Researcher: The target is a nitroreductase family deazaflavin-dependent oxidoreductase from Chloroflexota: MWYNPFLSMILHSPLHSLLSGNLLALTYTGRKSGRTYTTPVNYVRDGDHLWATSYRTRTWWRNLCGGVPVSLQLQGRRVQATGQVLEDEVAVAEALSAYLSQVPGWAKYFKVGLKANGQPDHNDLARAAKERVMIQFRLR

The starting binder is a nanobody, numbered sequentially along its chain: QVQLQESGGGLVQPGGSLRLSCAASGDTYNMDILGWYRQSPGKQRELVATILSIGSPFHVYSVKGRFTISRENAKNAWYLQMNSLKPEDTGVYYCHAPKFDKPGSWGQGTQVTVSS

A model of the two together, with the target as the first chain:
Amino acid sequence: MWYNPFLSMILHSPLHSLLSGNLLALTYTGRKSGRTYTTPVNYVRDGDHLWATSYRTRTWWRNLCGGVPVSLQLQGRRVQATGQVLEDEVAVAEALSAYLSQVPGWAKYFKVGLKANGQPDHNDLARAAKERVMIQFRLR
Amino acid sequence: QVQLQESGGGLVQPGGSLRLSCAASGDTYNMDILGWYRQSPGKQRELVATILSIGSPFHVYSVKGRFTISRENAKNAWYLQMNSLKPEDTGVYYCHAPKFDKPGSWGQGTQVTVSS
Repeated sequence: MWYNPFLSMILHSPLHSLLSGNLLALTYTGRKSGRTYTTPVNYVRDGDHLWATSYRTRTWWRNLCGGVPVSLQLQGRRVQATGQVLEDEVAVAEALSAYLSQVPGWAKYFKVGLKANGQPDHNDLARAAKERVMIQFRLR
Repeated sequence: QVQLQESGGGLVQPGGSLRLSCAASGDTYNMDILGWYRQSPGKQRELVATILSIGSPFHVYSVKGRFTISRENAKNAWYLQMNSLKPEDTGVYYCHAPKFDKPGSWGQGTQVTVSS
């Protein structure tokens, strides 16, 4: 919760119970330091892939560029995965649109409004994509 | 490199239907996302719909309920079913496949014209 500002904001809302099962612990190696770090990350599942997002200004996702092996604590198990990053604004908007359509209750924490039918506003998604990257974990 | 080819465009009356196809060839490894875009005359290219590997599709508000994105994994093909077409849907429709760590691939486009 306090490890991730998004998680903290969600836990103060009526949607916290929907998100408590969508948190993993990511263990990765820092490029410069060579040390291992562990951080909580919210995710959605897409088959054998997991998707996460971060502000571009955060540092952790930069350690995953280029298809990097990582360890995940996922649903009570330790699994190995490959982390990859979408940075291109068009690609991020595509992935983020599908991401939030699975968890529309998270949209406000991304500064994405909902349309009258409850669907995320695509103009807000495009704007959010300028500030974010998307991370894929391909499970092994 | 992956190559994308759209097809299925044409001229149709308001209220009509078209089905667009996007066929992928070449390096189709890791094609987990596809988006459909359109570009109307004098405007910038805009997102219409996107779909993940297995996740729910997303359609922009102006087309939701009228357009449906889908994929057929066995054929490396994606579709955009367009129903209840309106003149404002006129434009060139493109498919786009993102890539990790590099720019994605665009198709060449297919023209959709909705007029009486």

How does it sit?

Modeller: All structures and outcomes here are computed predictions, not measurements. In CDR1, Asp32 forms a salt bridge with target Arg138. CDR2 hydrogen-bonds through its backbone to target Asp46. Binder Ile33, Leu52 and CDR3's Phe100 gather around target Trp51, while binder Tyr37 and His96 hydrogen-bond to Glu94 on a target helix.

Researcher: What do Phe58 to Tyr in CDR2 and Lys99 to Leu in CDR3 do?

Modeller: They are predicted to boost binding, so this design becomes the template for further swaps. Tyr58 keeps the ring against target Ser97, His122 and Leu125, adding hydrogen bonds to the target backbone at Pro120 and His122. Residue 99 only grazes target Leu86 either way, so the hydroxyl is a plausible, though unisolated, cause.

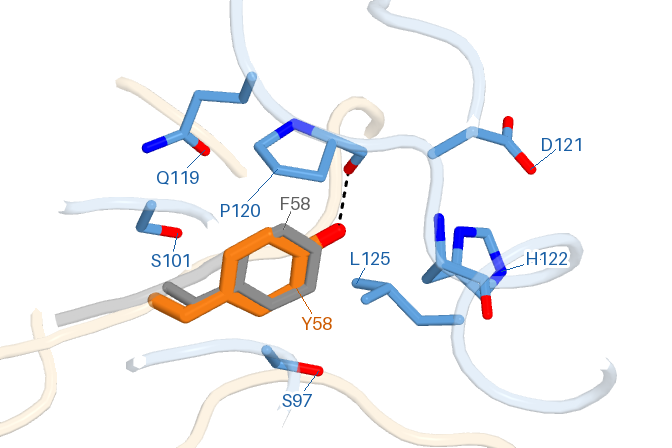
Phe58 to Tyr near target Ser97, Pro120 and His122, with the old side chain gray, the new orange and target residues blue. In every panel, a dashed line is a polar contact in that particular model; a bond that most other predictions lack is treated as absent in the text.

Researcher: And Ser56 to Leu with Pro57 to Thr, in CDR2?

Modeller: Predicted binding diminishes sharply. Ser56 brushed target Asp46, Ala98 and Gln102, whereas Leu56 finds no lasting partner, and neither residue at 57 has one. The nanobody shifts, and its Ile33 leaves target Ala95. Removing proline may loosen the loop.

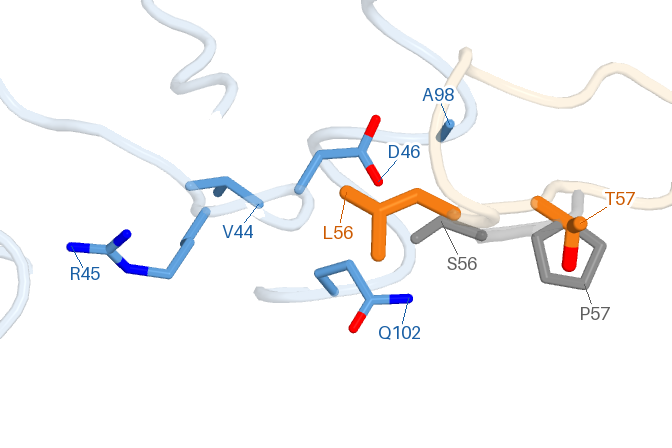
Ser56 to Leu and Pro57 to Thr, with target Asp46, Ala98 and Gln102.

Researcher: What about Ile54 to Gly in CDR2 with Pro98 to Val in CDR3?

Modeller: This pair is predicted to diminish binding. Glycine gives up packing against target Asp46 and Gly47, although binder Gly55 and Ser56 gain backbone hydrogen bonds to that aspartate. Val98 keeps proline's contact with target Ala91 but loses Glu94.

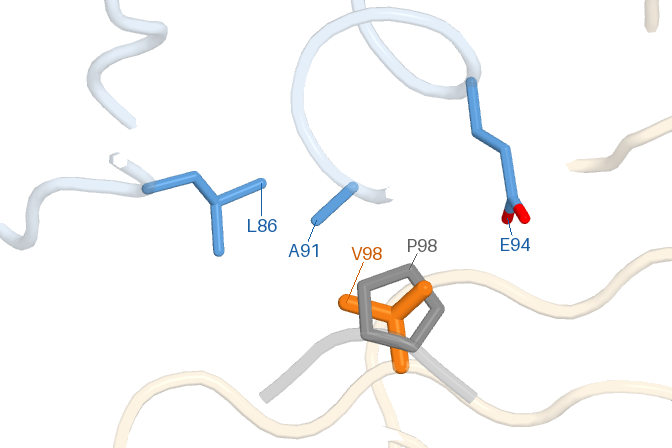
Pro98 to Val beside target Leu86, Ala91 and Glu94.

Researcher: Leu99 to Ser and Phe100 to Met, both in CDR3?

Modeller: Expected binding is greatly diminished. Position 99 remains peripheral. Met100 still reaches target Trp51, Gln84, Leu86 and Gln136 but loses Val85, suggesting that a flexible chain fills this surface less well than a flat ring.

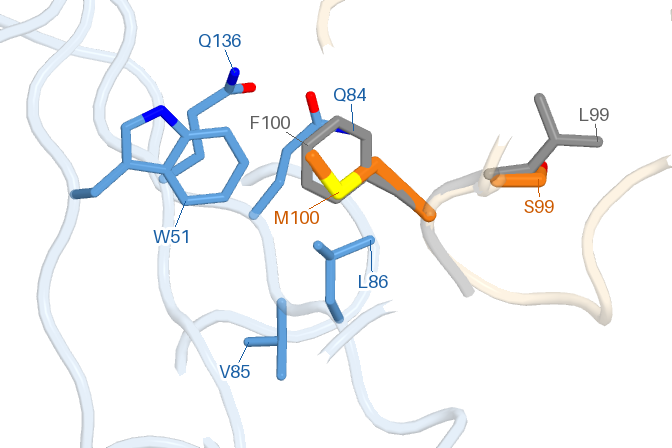
Leu99 to Ser and Phe100 to Met near target Trp51, Val85 and Leu86.

Researcher: How do Tyr58 to Phe and, in CDR3, Asp101 to Tyr fare?

Modeller: They diminish predicted binding. Asp101 has no steady partner in the template, while Tyr101 lies against target Cys65, Gly66 and Gln84 and hydrogen-bonds to nearby backbone. However, Phe58 forfeits the bonds to target Pro120 and His122, which may outweigh that gain.

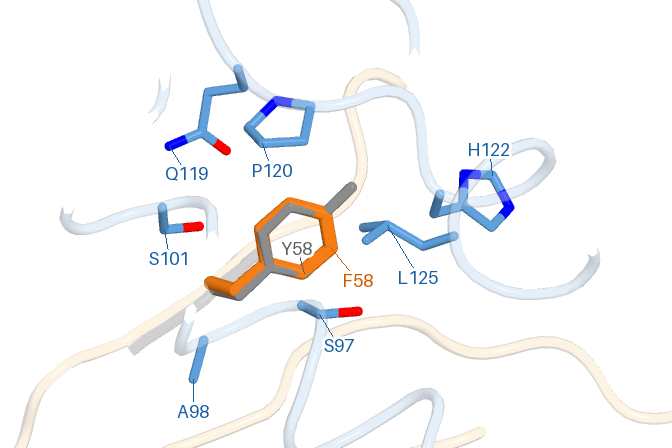
Tyr58 to Phe near target Pro120, His122 and Leu125.

Researcher: Suppose Ser53 to Gly in CDR2 accompanies Pro98 to Val?

Modeller: Modelled binding diminishes steeply, and the nanobody cannot be placed reliably. Ser53 hydrogen-bonded to target Asp46 and His49, and Pro98 rested on target Ala91 and Glu94. Losing the serine hydroxyl could matter, as could altering CDR3's shape.

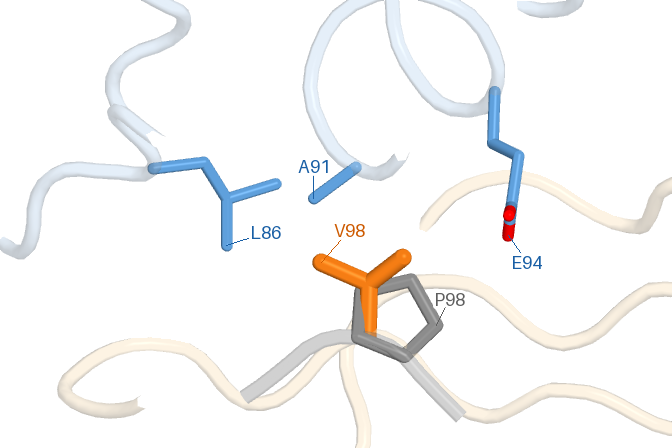
Pro98 to Val, overlaid on the template's pose, near target Ala91 and Glu94.

Researcher: What of Gly35 to Tyr in CDR1 with Thr50 to Arg in CDR2?

Modeller: These swaps are predicted to diminish binding severely, leaving no trustworthy pose. Both small originals contacted target Glu94. Arginine might seem a natural partner for glutamate, but the larger pair may not fit.

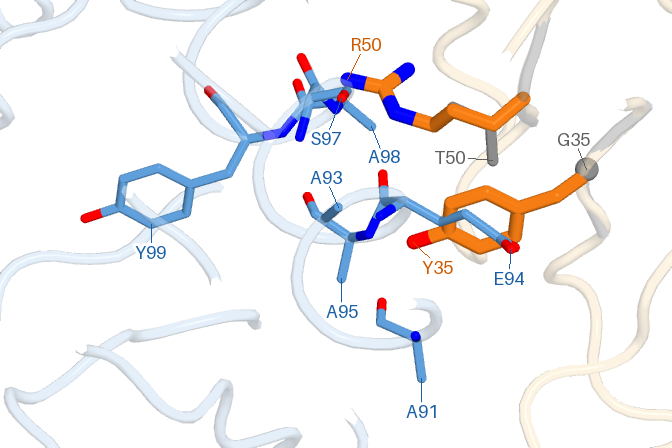
Gly35 to Tyr and Thr50 to Arg, overlaid on the template's pose, near target Glu94 and Ser97.

Researcher: And Leu52 to Glu with Tyr58 to Lys, in CDR2?

Modeller: Computed binding is much diminished, with the placement uncertain. Leu52 lay against target Asp46, Trp51 and Ala98, so glutamate would bring negative charge beside an acid and a nonpolar surface. Lysine also removes the ring that met target Ser97 and His122.

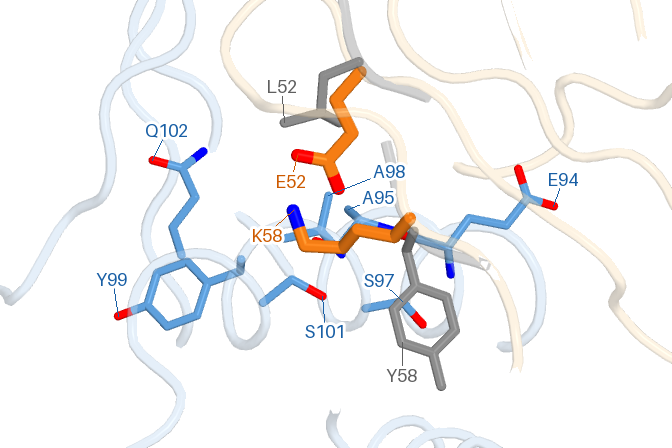
Leu52 to Glu and Tyr58 to Lys, overlaid on the template's pose, near target Ser97 and Ala98.

Researcher: Phe100 to Met with Asp101 to Ser?

Modeller: The prediction is strongly diminished binding, without a dependable pose. Asp101 had no stable contact to lose, while Phe100 covered target Trp51 and the Gln84 to Leu86 strand. Both Met100 designs suffer, which points toward the missing ring.

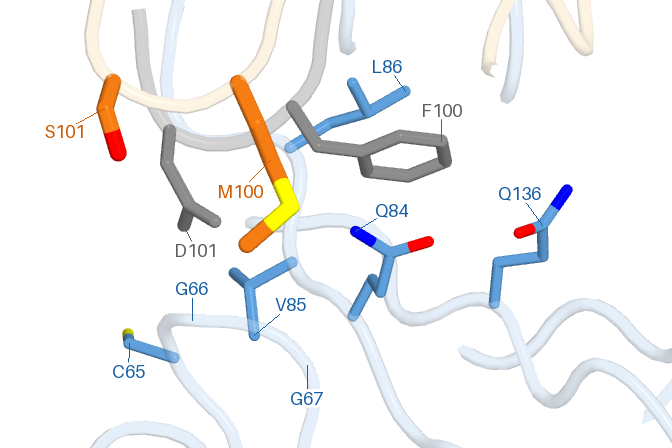
Phe100 to Met and Asp101 to Ser, overlaid on the template's pose, near target Gly66 and Val85.

Researcher: What happens with Ile33 to Lys in CDR1 and Ser56 to Tyr?

Modeller: Binding is predicted to diminish greatly, and no clear arrangement emerges. Ile33 nestled against target Trp51 and Ala95, where burying a charge would probably be costly. Ser56 made only glancing contacts, but tyrosine's bulk could contribute.

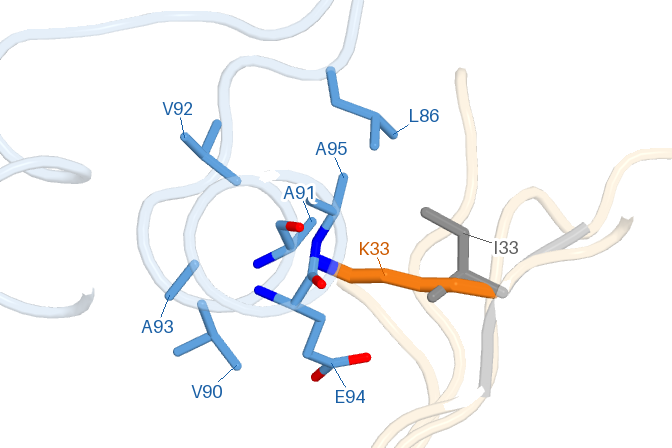
Ile33 to Lys, overlaid on the template's pose, near target Leu86 and Ala95.

Researcher: How about Ile54 to Gly with Asp101 to Ser?

Modeller: Together they boost predicted binding, and both enter the template. Isoleucine's packing disappears again, but binder Gly55 and Ser56 add backbone hydrogen bonds to target Asp46, joined by the Ser56 hydroxyl. Glycine may let the loop curl around the carboxylate. Ser101 merely skims target Gly66 and Val85. The earlier Gly54 design therefore seems to have suffered from carrying Val98, retaining Asp101, or both.

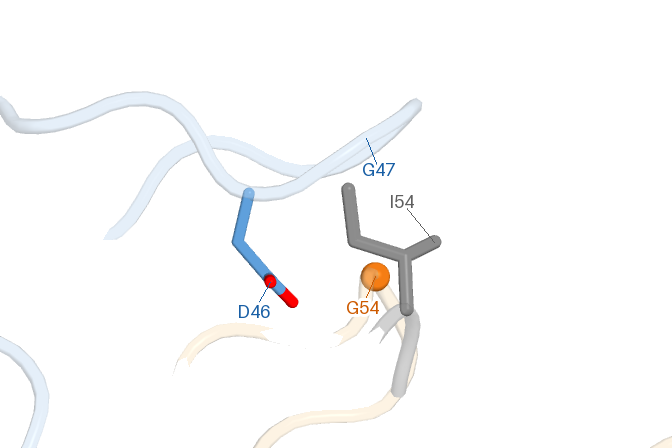
Ile54 to Gly beside target Asp46 and Gly47.

Researcher: Thr50 to Lys and Tyr58 to Asn?

Modeller: They are expected to diminish binding heavily, and the pose is unresolved. Thr50 sat against target Glu94, where lysine may be too long despite its complementary charge. Asparagine probably cannot replace Tyr58's broad contact with target Ser97, Pro120, His122 and Leu125.

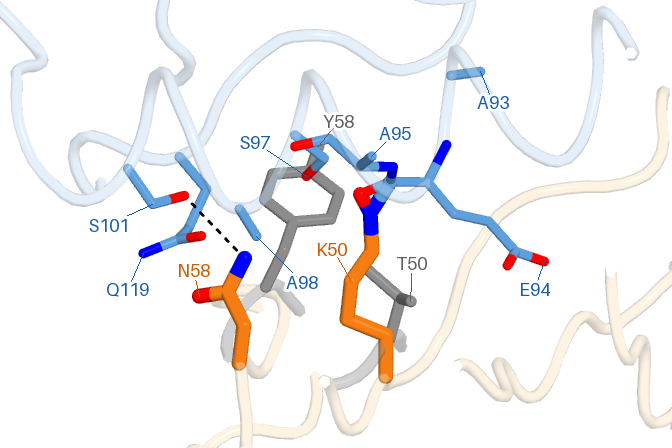
Thr50 to Lys and Tyr58 to Asn, overlaid on the template's pose, near target Glu94 and Ser97.

Researcher: What do Gly35 to Phe and Pro98 to Arg give?

Modeller: Predicted binding is essentially unchanged, so the template stays. Arg98 trades proline's packing on target Glu94 for a salt bridge, while Phe35, like glycine, hardly meets it. The nanobody shifts, and its Tyr37 and Thr50 lose that glutamate, so gains and losses may cancel.

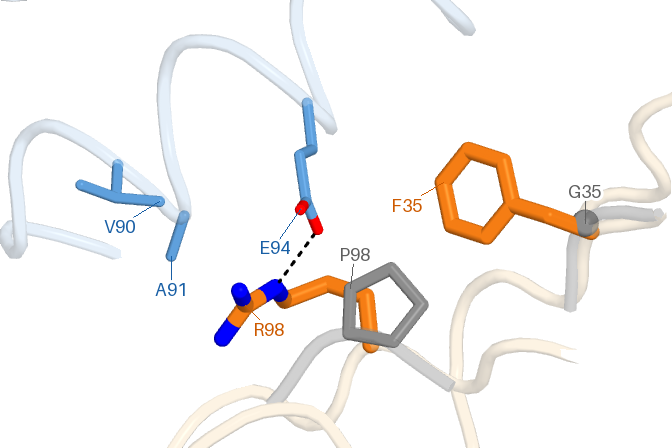
Gly35 to Phe and Pro98 to Arg near target Ala91 and Glu94, with the old binder overlaid on the new pose.

Researcher: And Tyr58 to Met with Pro98 to Met?

Modeller: This design greatly diminishes modelled binding and has no convincing placement. It gives up both the ring and hydroxyl facing target Pro120 and His122 and the rigid proline against target Ala91 and Glu94. Either loss could be responsible.

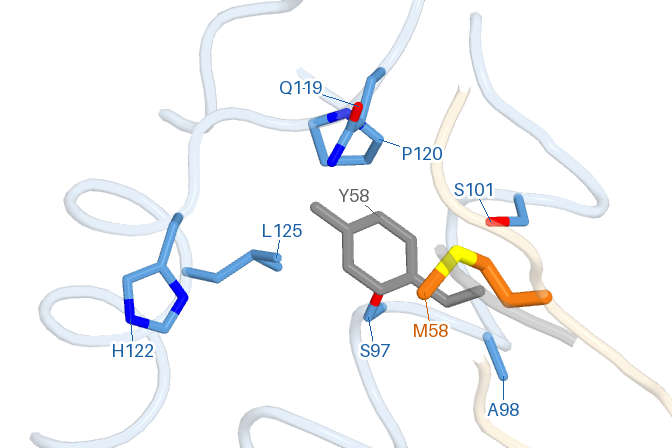
Tyr58 to Met near target Ser97, Pro120 and His122.

Researcher: What about Ser56 to Leu and Pro57 to Thr on the current template?

Modeller: Here they are predicted to boost binding, and both are kept. Leu56 preserves the backbone bond to target Asp46 and replaces serine's side-chain bonds with packing against target Asp46 and Gln102. Thr57 loses proline's faint touch on target Ala98 and Ser101. These swaps sharply diminished predicted binding before the binder had Gly54 and Ser101. Plausibly, the glycine-containing loop now holds leucine against the target.

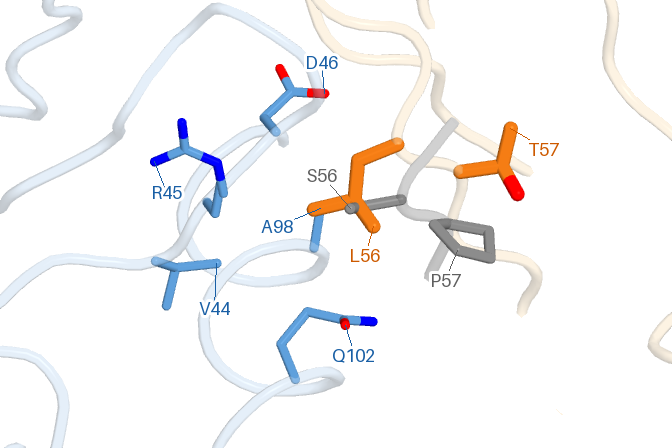
Ser56 to Leu and Pro57 to Thr near target Asp46 and Gln102.

Researcher: Which design is best overall?

Modeller: That one, with predicted binding far above the start. It carries Gly54, Leu56, Thr57, Tyr58, Leu99 and Ser101: QVQLQESGGGLVQPGGSLRLSCAASGDTYNMDILGWYRQSPGKQRELVATILSGGLTYHVYSVKGRFTISRENAKNAWYLQMNSLKPEDTGVYYCHAPLFSKPGSWGQGTQVTVSS

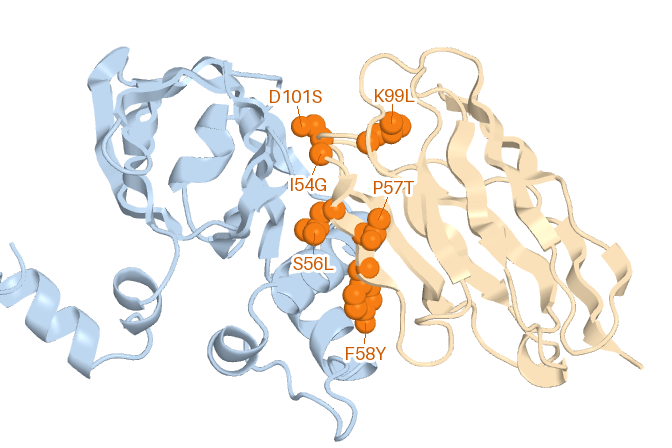
The final complex, with the target pale blue, the binder pale orange and side chains differing from the start as orange spheres.

Researcher: What does this target want from a binder?

Modeller: The predictions favor hydrophobic side chains around target Trp51, supplied by binder Ile33, Leu52 and an aromatic Phe100. They favor tyrosine at binder 58, which ends up against target Ser97, Ala98 and Ser101. Target Asp46 suits a cradle of backbone hydrogen bonds from binder residues 53 to 56, with glycine at 54. Binder Asp32 pairs with target Arg138, binder Tyr37 and His96 hydrogen-bond to target Glu94, and compact binder Pro98 rests on target Ala91.

They disfavor designs with charges at binder 33 or 52, long basic chains at 50, or no ring at 58 or 100, although paired swaps leave individual blame uncertain. Context matters too: the binder's Leu56 and Thr57 are favored only once its Gly54 and Ser101 are in place.